The starting design is an 89-residue helical minibinder, set against a bacterial DNA primase/polymerase bifunctional N-terminal domain-containing protein.

Target sequence: MQPAAETEYAIRLLAKGYICVPLCAGGKHLDLQAMEYHPLHLQARRKDLKELAFQSVAFHLSQKPPTGDDIRRWFRKFAGNVGILGGYSNLLILDFDDAATYLSWSSKHEALLSRTPIARSPNGFHVYLRTRDPTASSSLYAGMRRIGHVKALGGYVVGSPSMLKDGSSYSWLKDHSPFDVDPSPIEGLASLSLRAVSPFKYHYDRMLNRGFFEPP

Starting binder: MSFEELKKEAKEVEKQFDEVEKILKKDGKNSKVAKVVYRSNAKIYLSVLKELMKEGDEDAEGDLEVVILLAKSLLSFIMKLIEKEKKKK

Modelled complex:
């Protein structure tokens, strides 16, 4: 997509209530330099610190969205991928890691899924919904099985259209783009036989095992 | 800034997390977004701060400076959300 077309696309999405952010070419990381963020955010060496920096940006933008002029500056020289933030206007994005899992689950929720935005990702699907209350980004579970991510406050997905270095891509399903339908509201993930589980438990257990905390 | 100065600053940031938690507990059902942001981040930041304060090499010093900056930014943001919600009332 040419820079002018990408800019117009992002502005149209902003008018529909979606915050677009530049991602690095062929990748999934925020292009913080294009967004004019402080160089210190770019100097994080550890992956977990980079994730915290990206989360910080996502939290901030969810409460103070970019203007059209911000979008024009961010995408001015841009030939990379586009990210879409969760959390803004209570947007909740179910990021399924596996297509077979999505297809099995989706067969039980056809009415909801007929009227909400859906994207195909390289290995799975993104389902765009709207929560009733502010929701944090987390891990997505069906029963005891981790099946993907919940992208809400502090999170983002690789948006459509986008392409990774290996040639795999993201695209809206036919008639399921943000320009075709609005995100459907849900009462909660439990009504969809799904759960959101905080990733902190994994990090906390890792730190406990290394002796950084006293046991409970 | 020396590693010892960074550790002192990191411990001050830990105190600021505690202060923000106390404010949020007193807000009752207010500050829903601020609470979500705090609850999803505080323990992760505190864990990383504690880890980096123990390691002590040059790479840990750079990373400690980064996480202190991010934590201060997060705490400032949470306080702005709390104040915004109070002014709405």

The binder's second and third helices lie across the target's helical surface around L49, L52 and F59. Helix 2 also reaches the target's loop at P134 and the region around F200, and binder residues K32, E51 and D59 form salt bridges with target residues D133, R46 and R45, respectively. All structures and binding outcomes here are computed from predicted interfaces, not measured.

## Trial 1: position 18

The edit is D to K at position 18, a helix 1 residue with no steady target contact. Predicted binding is on par with the starting design, which remains the current lead. The lysine finds no partner either, so the charge is probably too remote to matter.

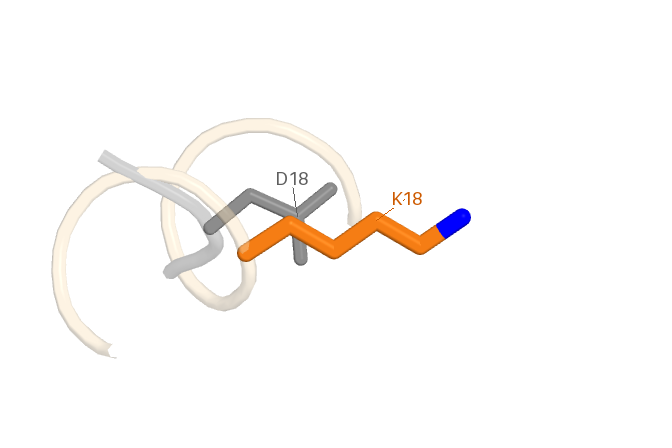
D to K at position 18, with no target residue near enough to draw; close-ups show old side chains in gray, new ones in orange and target residues in blue. In every panel, a dashed line is a polar contact in that particular model; only those that persist from model to model count as bonds in the text.

## Trial 2: positions 41 and 44

This trial pairs N to P at position 41 with I to M at position 44. In helix 2, the asparagine rests on the target's F59, and the isoleucine on its F200 and H203. Predicted binding worsens sharply, and the binder cannot be placed reliably. Proline disrupts helical hydrogen bonding and is the natural suspect, but neither edit is tested alone.

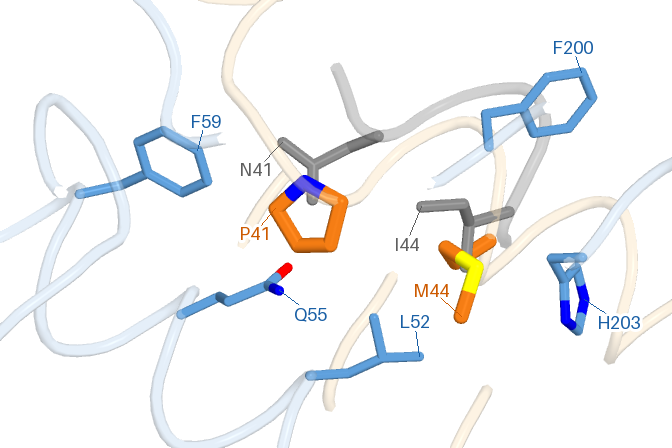
N to P at position 41 and I to M at position 44, overlaid on the earlier pose near target L52, Q55, F59, F200 and H203.

## Trial 3: position 63

Here the edit is D to V at position 63, where the helix 3 aspartate lies against the target's R46 and L49. The computed direction is steeply downward, with no trustworthy pose. An acid probably suits the neighboring arginine, whereas valine offers no charge and is less comfortable in a helix.

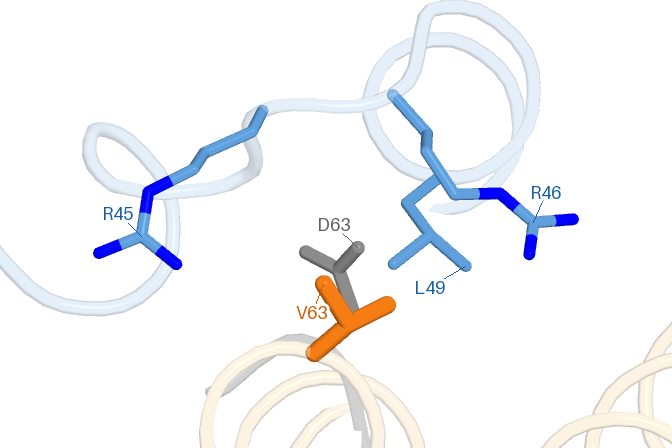
D to V at position 63, overlaid on the earlier pose near target R45, R46 and L49.

## Trial 4: position 58

E to K at position 58 reverses a helix 3 charge that has no lasting target contact. Affinity is expected to stay put, and the current lead stands. The lysine also stays clear of the target, which likely explains the tolerance despite some reshuffled contacts elsewhere.

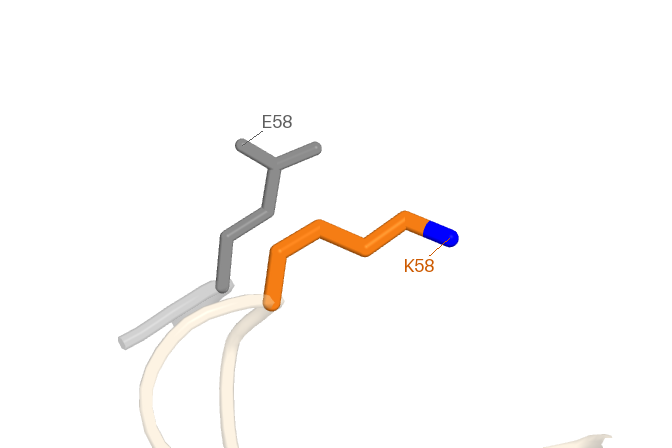
E to K at position 58, with no target residue close enough to draw.

## Trial 5: position 51

The edit is E to M at position 51. The glutamate forms a salt bridge with the target's R46, touches its F212 and sits near the like charge of its D48. In silico, the edit should lower affinity. Methionine lies against target F212 and F213, but the bridge is gone and the binder's D63 also loses R46. Engaging that arginine seems worth more than extra nonpolar contact.

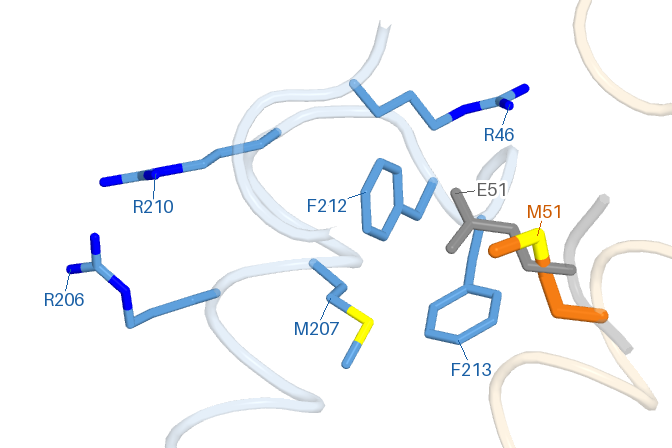
E to M at position 51, near target R46, F212 and F213.

## Trial 6: position 59

D to I at position 59 replaces the aspartate that pairs with the target's R45. Modelled binding is about level with the current lead, which is kept. Isoleucine makes no steady target contact, so this salt bridge appears dispensable.

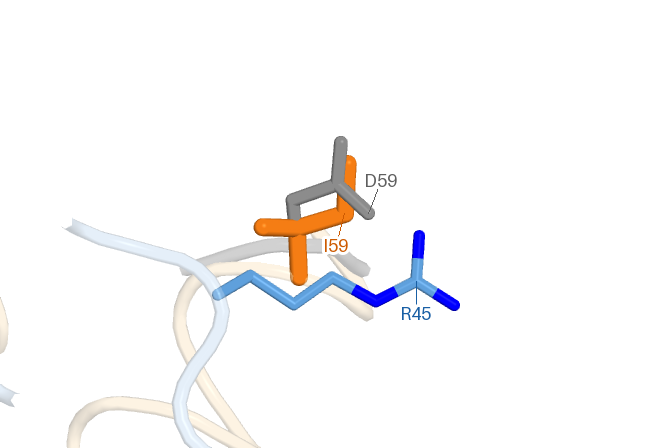
D to I at position 59, beside target R45.

## Trial 7: position 36

The edit is V to I at position 36, where the helix 2 valine nestles against the target's P134, A136 and L153. Predicted binding improves greatly, and this variant becomes the current lead. Isoleucine keeps those partners and adds T135, while the binder's V33 reaches target Q63. The extra carbon probably fills this largely nonpolar loop surface better, even though some contacts farther along helix 2 drop away.

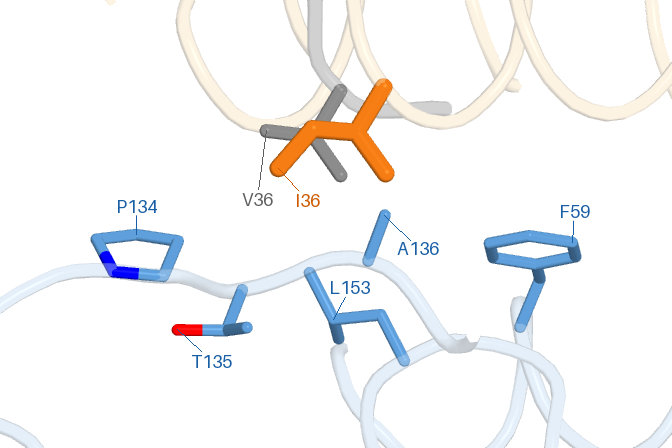
V to I at position 36, among target F59, P134, T135, A136 and L153.

## Trial 8: position 43

K to F at position 43 changes a lysine lying against the target's F200. The predicted trend in binding is downward. The phenylalanine meets target M207 instead, the pose shifts, and the binder's K32 and V33 lose their hold on target D133 and P134. A rigid ring may favor a placement that pulls helix 2 off that loop.

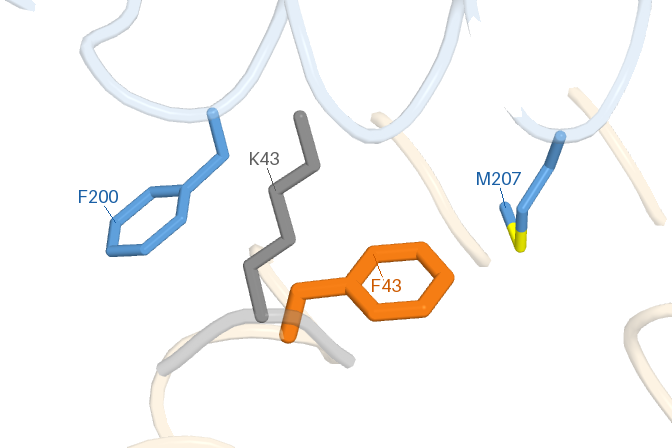
K to F at position 43, with the old binder overlaid on the new pose near target F200 and M207.

## Trial 9: positions 43 and 66

K to F at position 43 now comes with V to Y at position 66. The lysine contacts the target's F200, and the valine its A44. Affinity is predicted to decrease steeply. The phenylalanine only grazes F200, the tyrosine meets target L40, H41 and A53, and the binder shifts, again losing its bridge to D133. The drop exceeds that for the phenylalanine alone, suggesting that tyrosine is too bulky here.

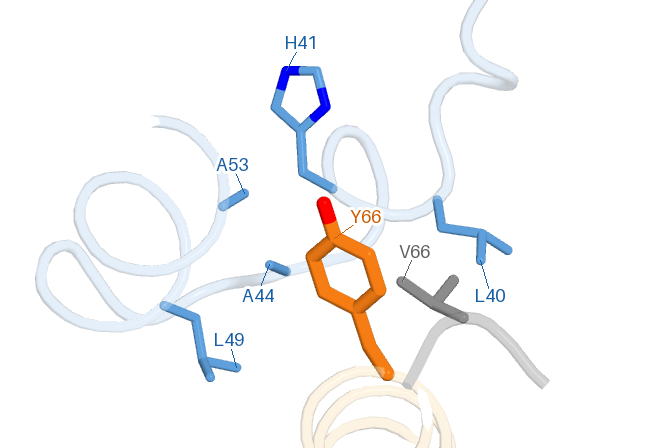
V to Y at position 66, near target L40, H41, A44, L49 and A53.

## Trial 10: position 41

The edit is N to G at position 41, which in the current lead just brushes the target's Q55 and F59. By computation, this should weaken binding. Glycine brushes the same residues, and hydrogen bonds appear from the binder's S40 and Y45 to the target. The contacts do not explain the loss, though glycine may loosen helix 2.

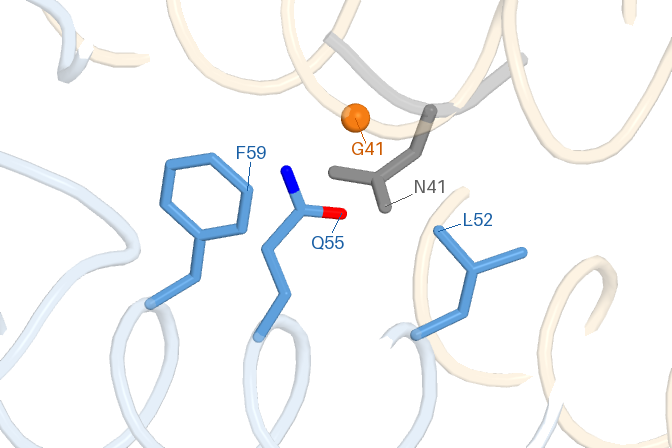
N to G at position 41, near target L52, Q55 and F59.

## Trial 11: position 50

K to L at position 50 alters a lysine with no steady target contact in the current lead. Predicted binding is much worse than the lead's. Leucine makes no steady contact either, yet the pose moves and the binder's I36 loses target P134 and L153. The effect seems indirect, and its cause is unclear.

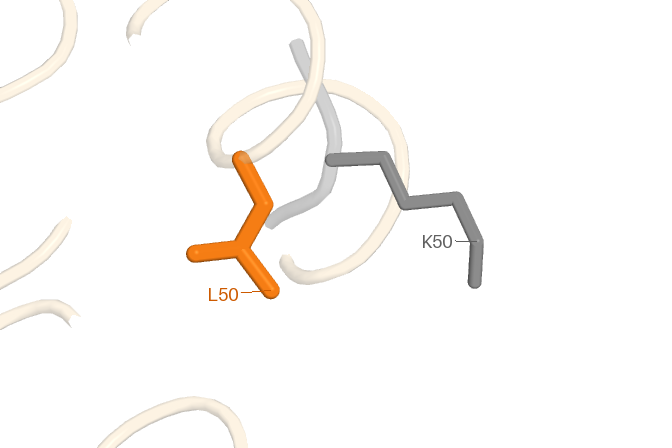
K to L at position 50, with the old binder overlaid on the new pose and no target residue near enough to draw.

## Trial 12: positions 59 and 77

This trial combines D to K at position 59 with F to L at position 77. The aspartate bridges to the target's R45, and the phenylalanine covers its F59, H60 and Q63. Modelled binding improves, and both edits enter the current lead.

The lysine has no steady partner, while leucine keeps the ring's contacts. The binder's S73 now hydrogen bonds to target H60, and its L74 settles against target S56 and F59. A smaller residue at 77 may let helix 3 sit closer, but the credit cannot be divided between the edits.

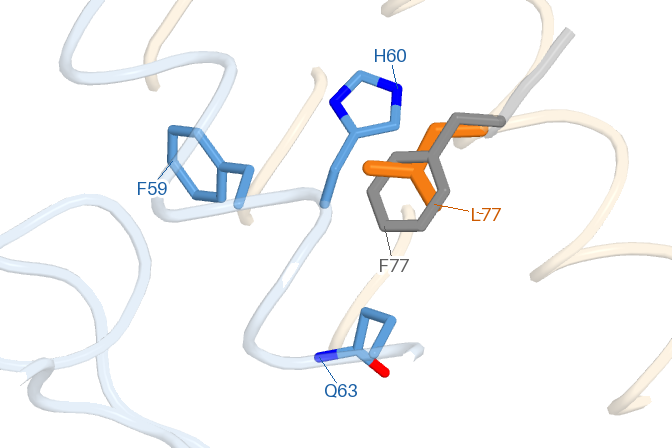
F to L at position 77, against target F59, H60 and Q63.

## Trial 13: positions 50 and 66

The edits are K to L at position 50 and V to Y at position 66. The lysine has no regular partner, and the valine lightly touches the target's L40 and A44. The computed direction is sharply downward, and no reliable pose emerges. Both edits featured in earlier steep losses, the leucine on its own, so tyrosine's share is uncertain.

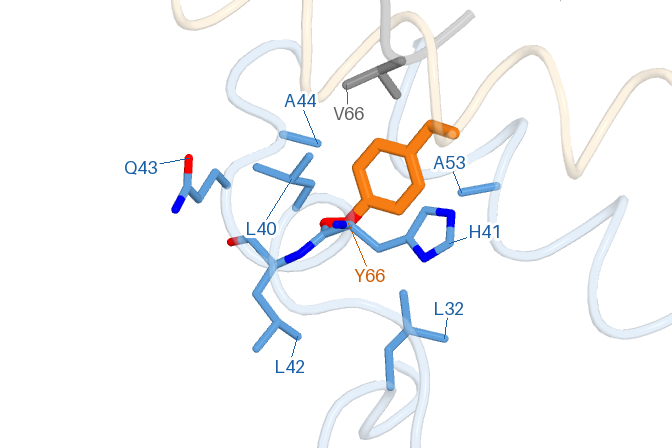
V to Y at position 66, near target L40, H41, A44 and A53.

## Trial 14: positions 37 and 52

V to L at position 37 accompanies L to W at position 52. The valine rests on the target's F59, and the original leucine skims its R46. Affinity is expected to fall markedly. The new leucine keeps F59 and tryptophan lies against R46, but the binder's S40 and L74 both lose F59. Added bulk may disturb the fit around that ring, though either edit could be responsible.

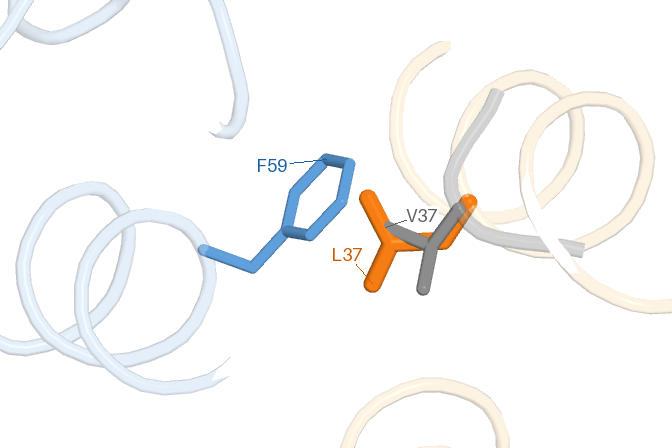
V to L at position 37, beside target F59.

## Trial 15: positions 69 and 73

The edits are L to Q at position 69 and S to G at position 73. The leucine contacts the target's H41, and the serine hydrogen bonds to its H60 through both backbone and side chain. In silico, affinity should scarcely change, so the current lead stays. Glutamine rests on target L40, and glycine preserves the backbone bond, suggesting that the serine hydroxyl is not essential.

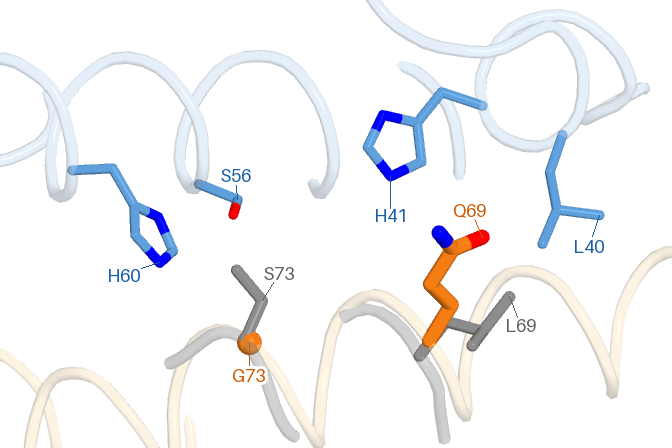
L to Q at position 69 and S to G at position 73, near target L40, H41, S56 and H60.

## Trial 16: positions 74 and 77

L to F at position 74 is paired with L to V at position 77. The first leucine touches the target's S56 and F59, and the second its F59, H60 and Q63. Predicted binding is far below that of the current lead. Both replacements keep only F59, the pose shifts, and the binder's I36 loses target T135 and L153. Enlarging one residue while shortening its neighbor probably spoils the fit to this helix.

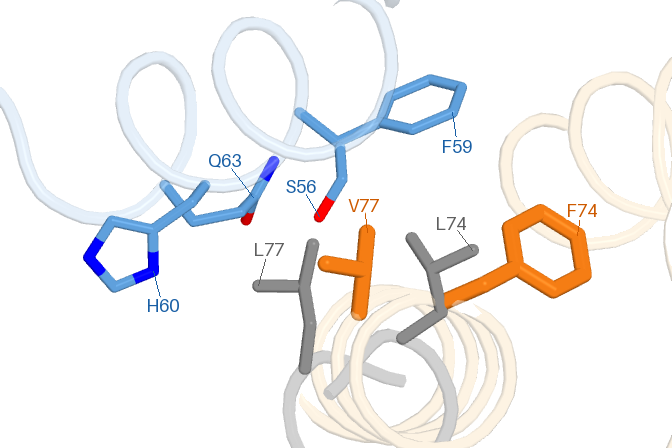
L to F at position 74 and L to V at position 77, near target S56, F59, H60 and Q63.

## Trial 17: positions 39 and 43

Here R to Q at position 39 joins K to S at position 43. The arginine grazes the target's F200, and the lysine lies against it. Predicted binding holds, and the current lead is retained. Glutamine still grazes F200, while serine meets target H203. Neither positive charge seems necessary, so the earlier loss at 43 more likely reflects gaining a ring than losing lysine.

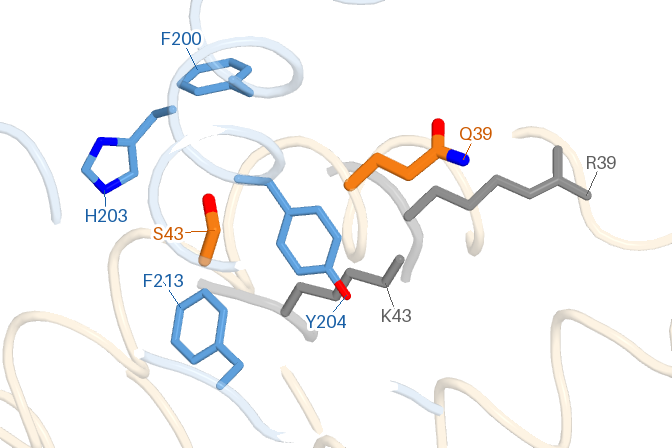
R to Q at position 39 and K to S at position 43, near target F200, H203, Y204 and F213.

## Trial 18: positions 70 and 74

The edits are L to M at position 70 and L to S at position 74. The former leucine lies on the target's L52 and A53, the latter on its S56 and F59. Computed binding moves downward. Methionine trades L52 for target H41, and serine merely brushes target H60. New hydrogen bonds to target Q55 apparently cannot offset the lost nonpolar packing, although the edits' separate effects are unknown.

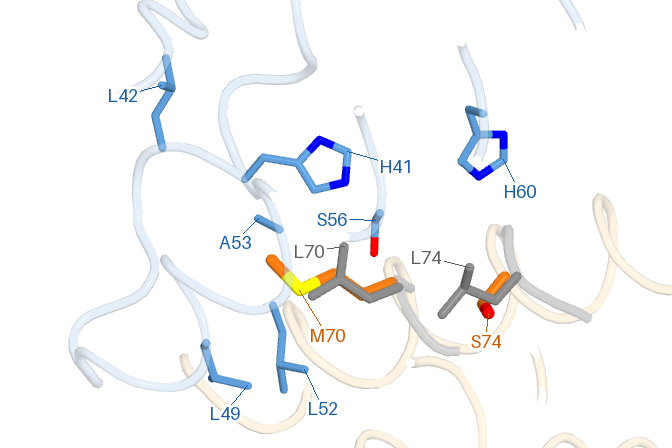
L to M at position 70 and L to S at position 74, near target H41, L52, A53, S56 and H60.

The best design overall comes from trial 12 and carries V to I at position 36, D to K at position 59 and F to L at position 77. Its interface is modelled with confidence, and its predicted binding is far better than the starting design's.

Final binder: MSFEELKKEAKEVEKQFDEVEKILKKDGKNSKVAKIVYRSNAKIYLSVLKELMKEGDEKAEGDLEVVILLAKSLLSLIMKLIEKEKKKK

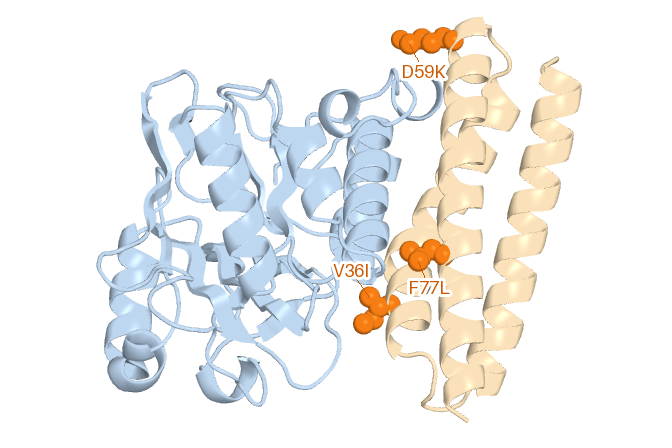
The final complex, with the target in pale blue, the binder in pale orange and side chains that differ from the start as orange spheres.

For this target, the predictions favor medium-sized aliphatic side chains: isoleucine at binder position 36 against the target's P134 loop and L153, and leucines at 70, 74 and 77 along the target helix from L52 to Q63, with valine at 37 beside F59. The evidence is clearest at 36, since the others change only in paired edits. They also favor acids at binder positions 51 and 63, beside the target's R46, and poses that preserve the bridge from binder K32 to target D133.

Binder positions 18, 58 and 59 appear tolerant, as do the polar pair tried at 39 and 43 and the pair tried at 69 and 73. The predictions argue against phenylalanine at 43, leucine at 50, glycine at 41 and, less certainly, proline at 41 or large rings at 52, 66 and 74.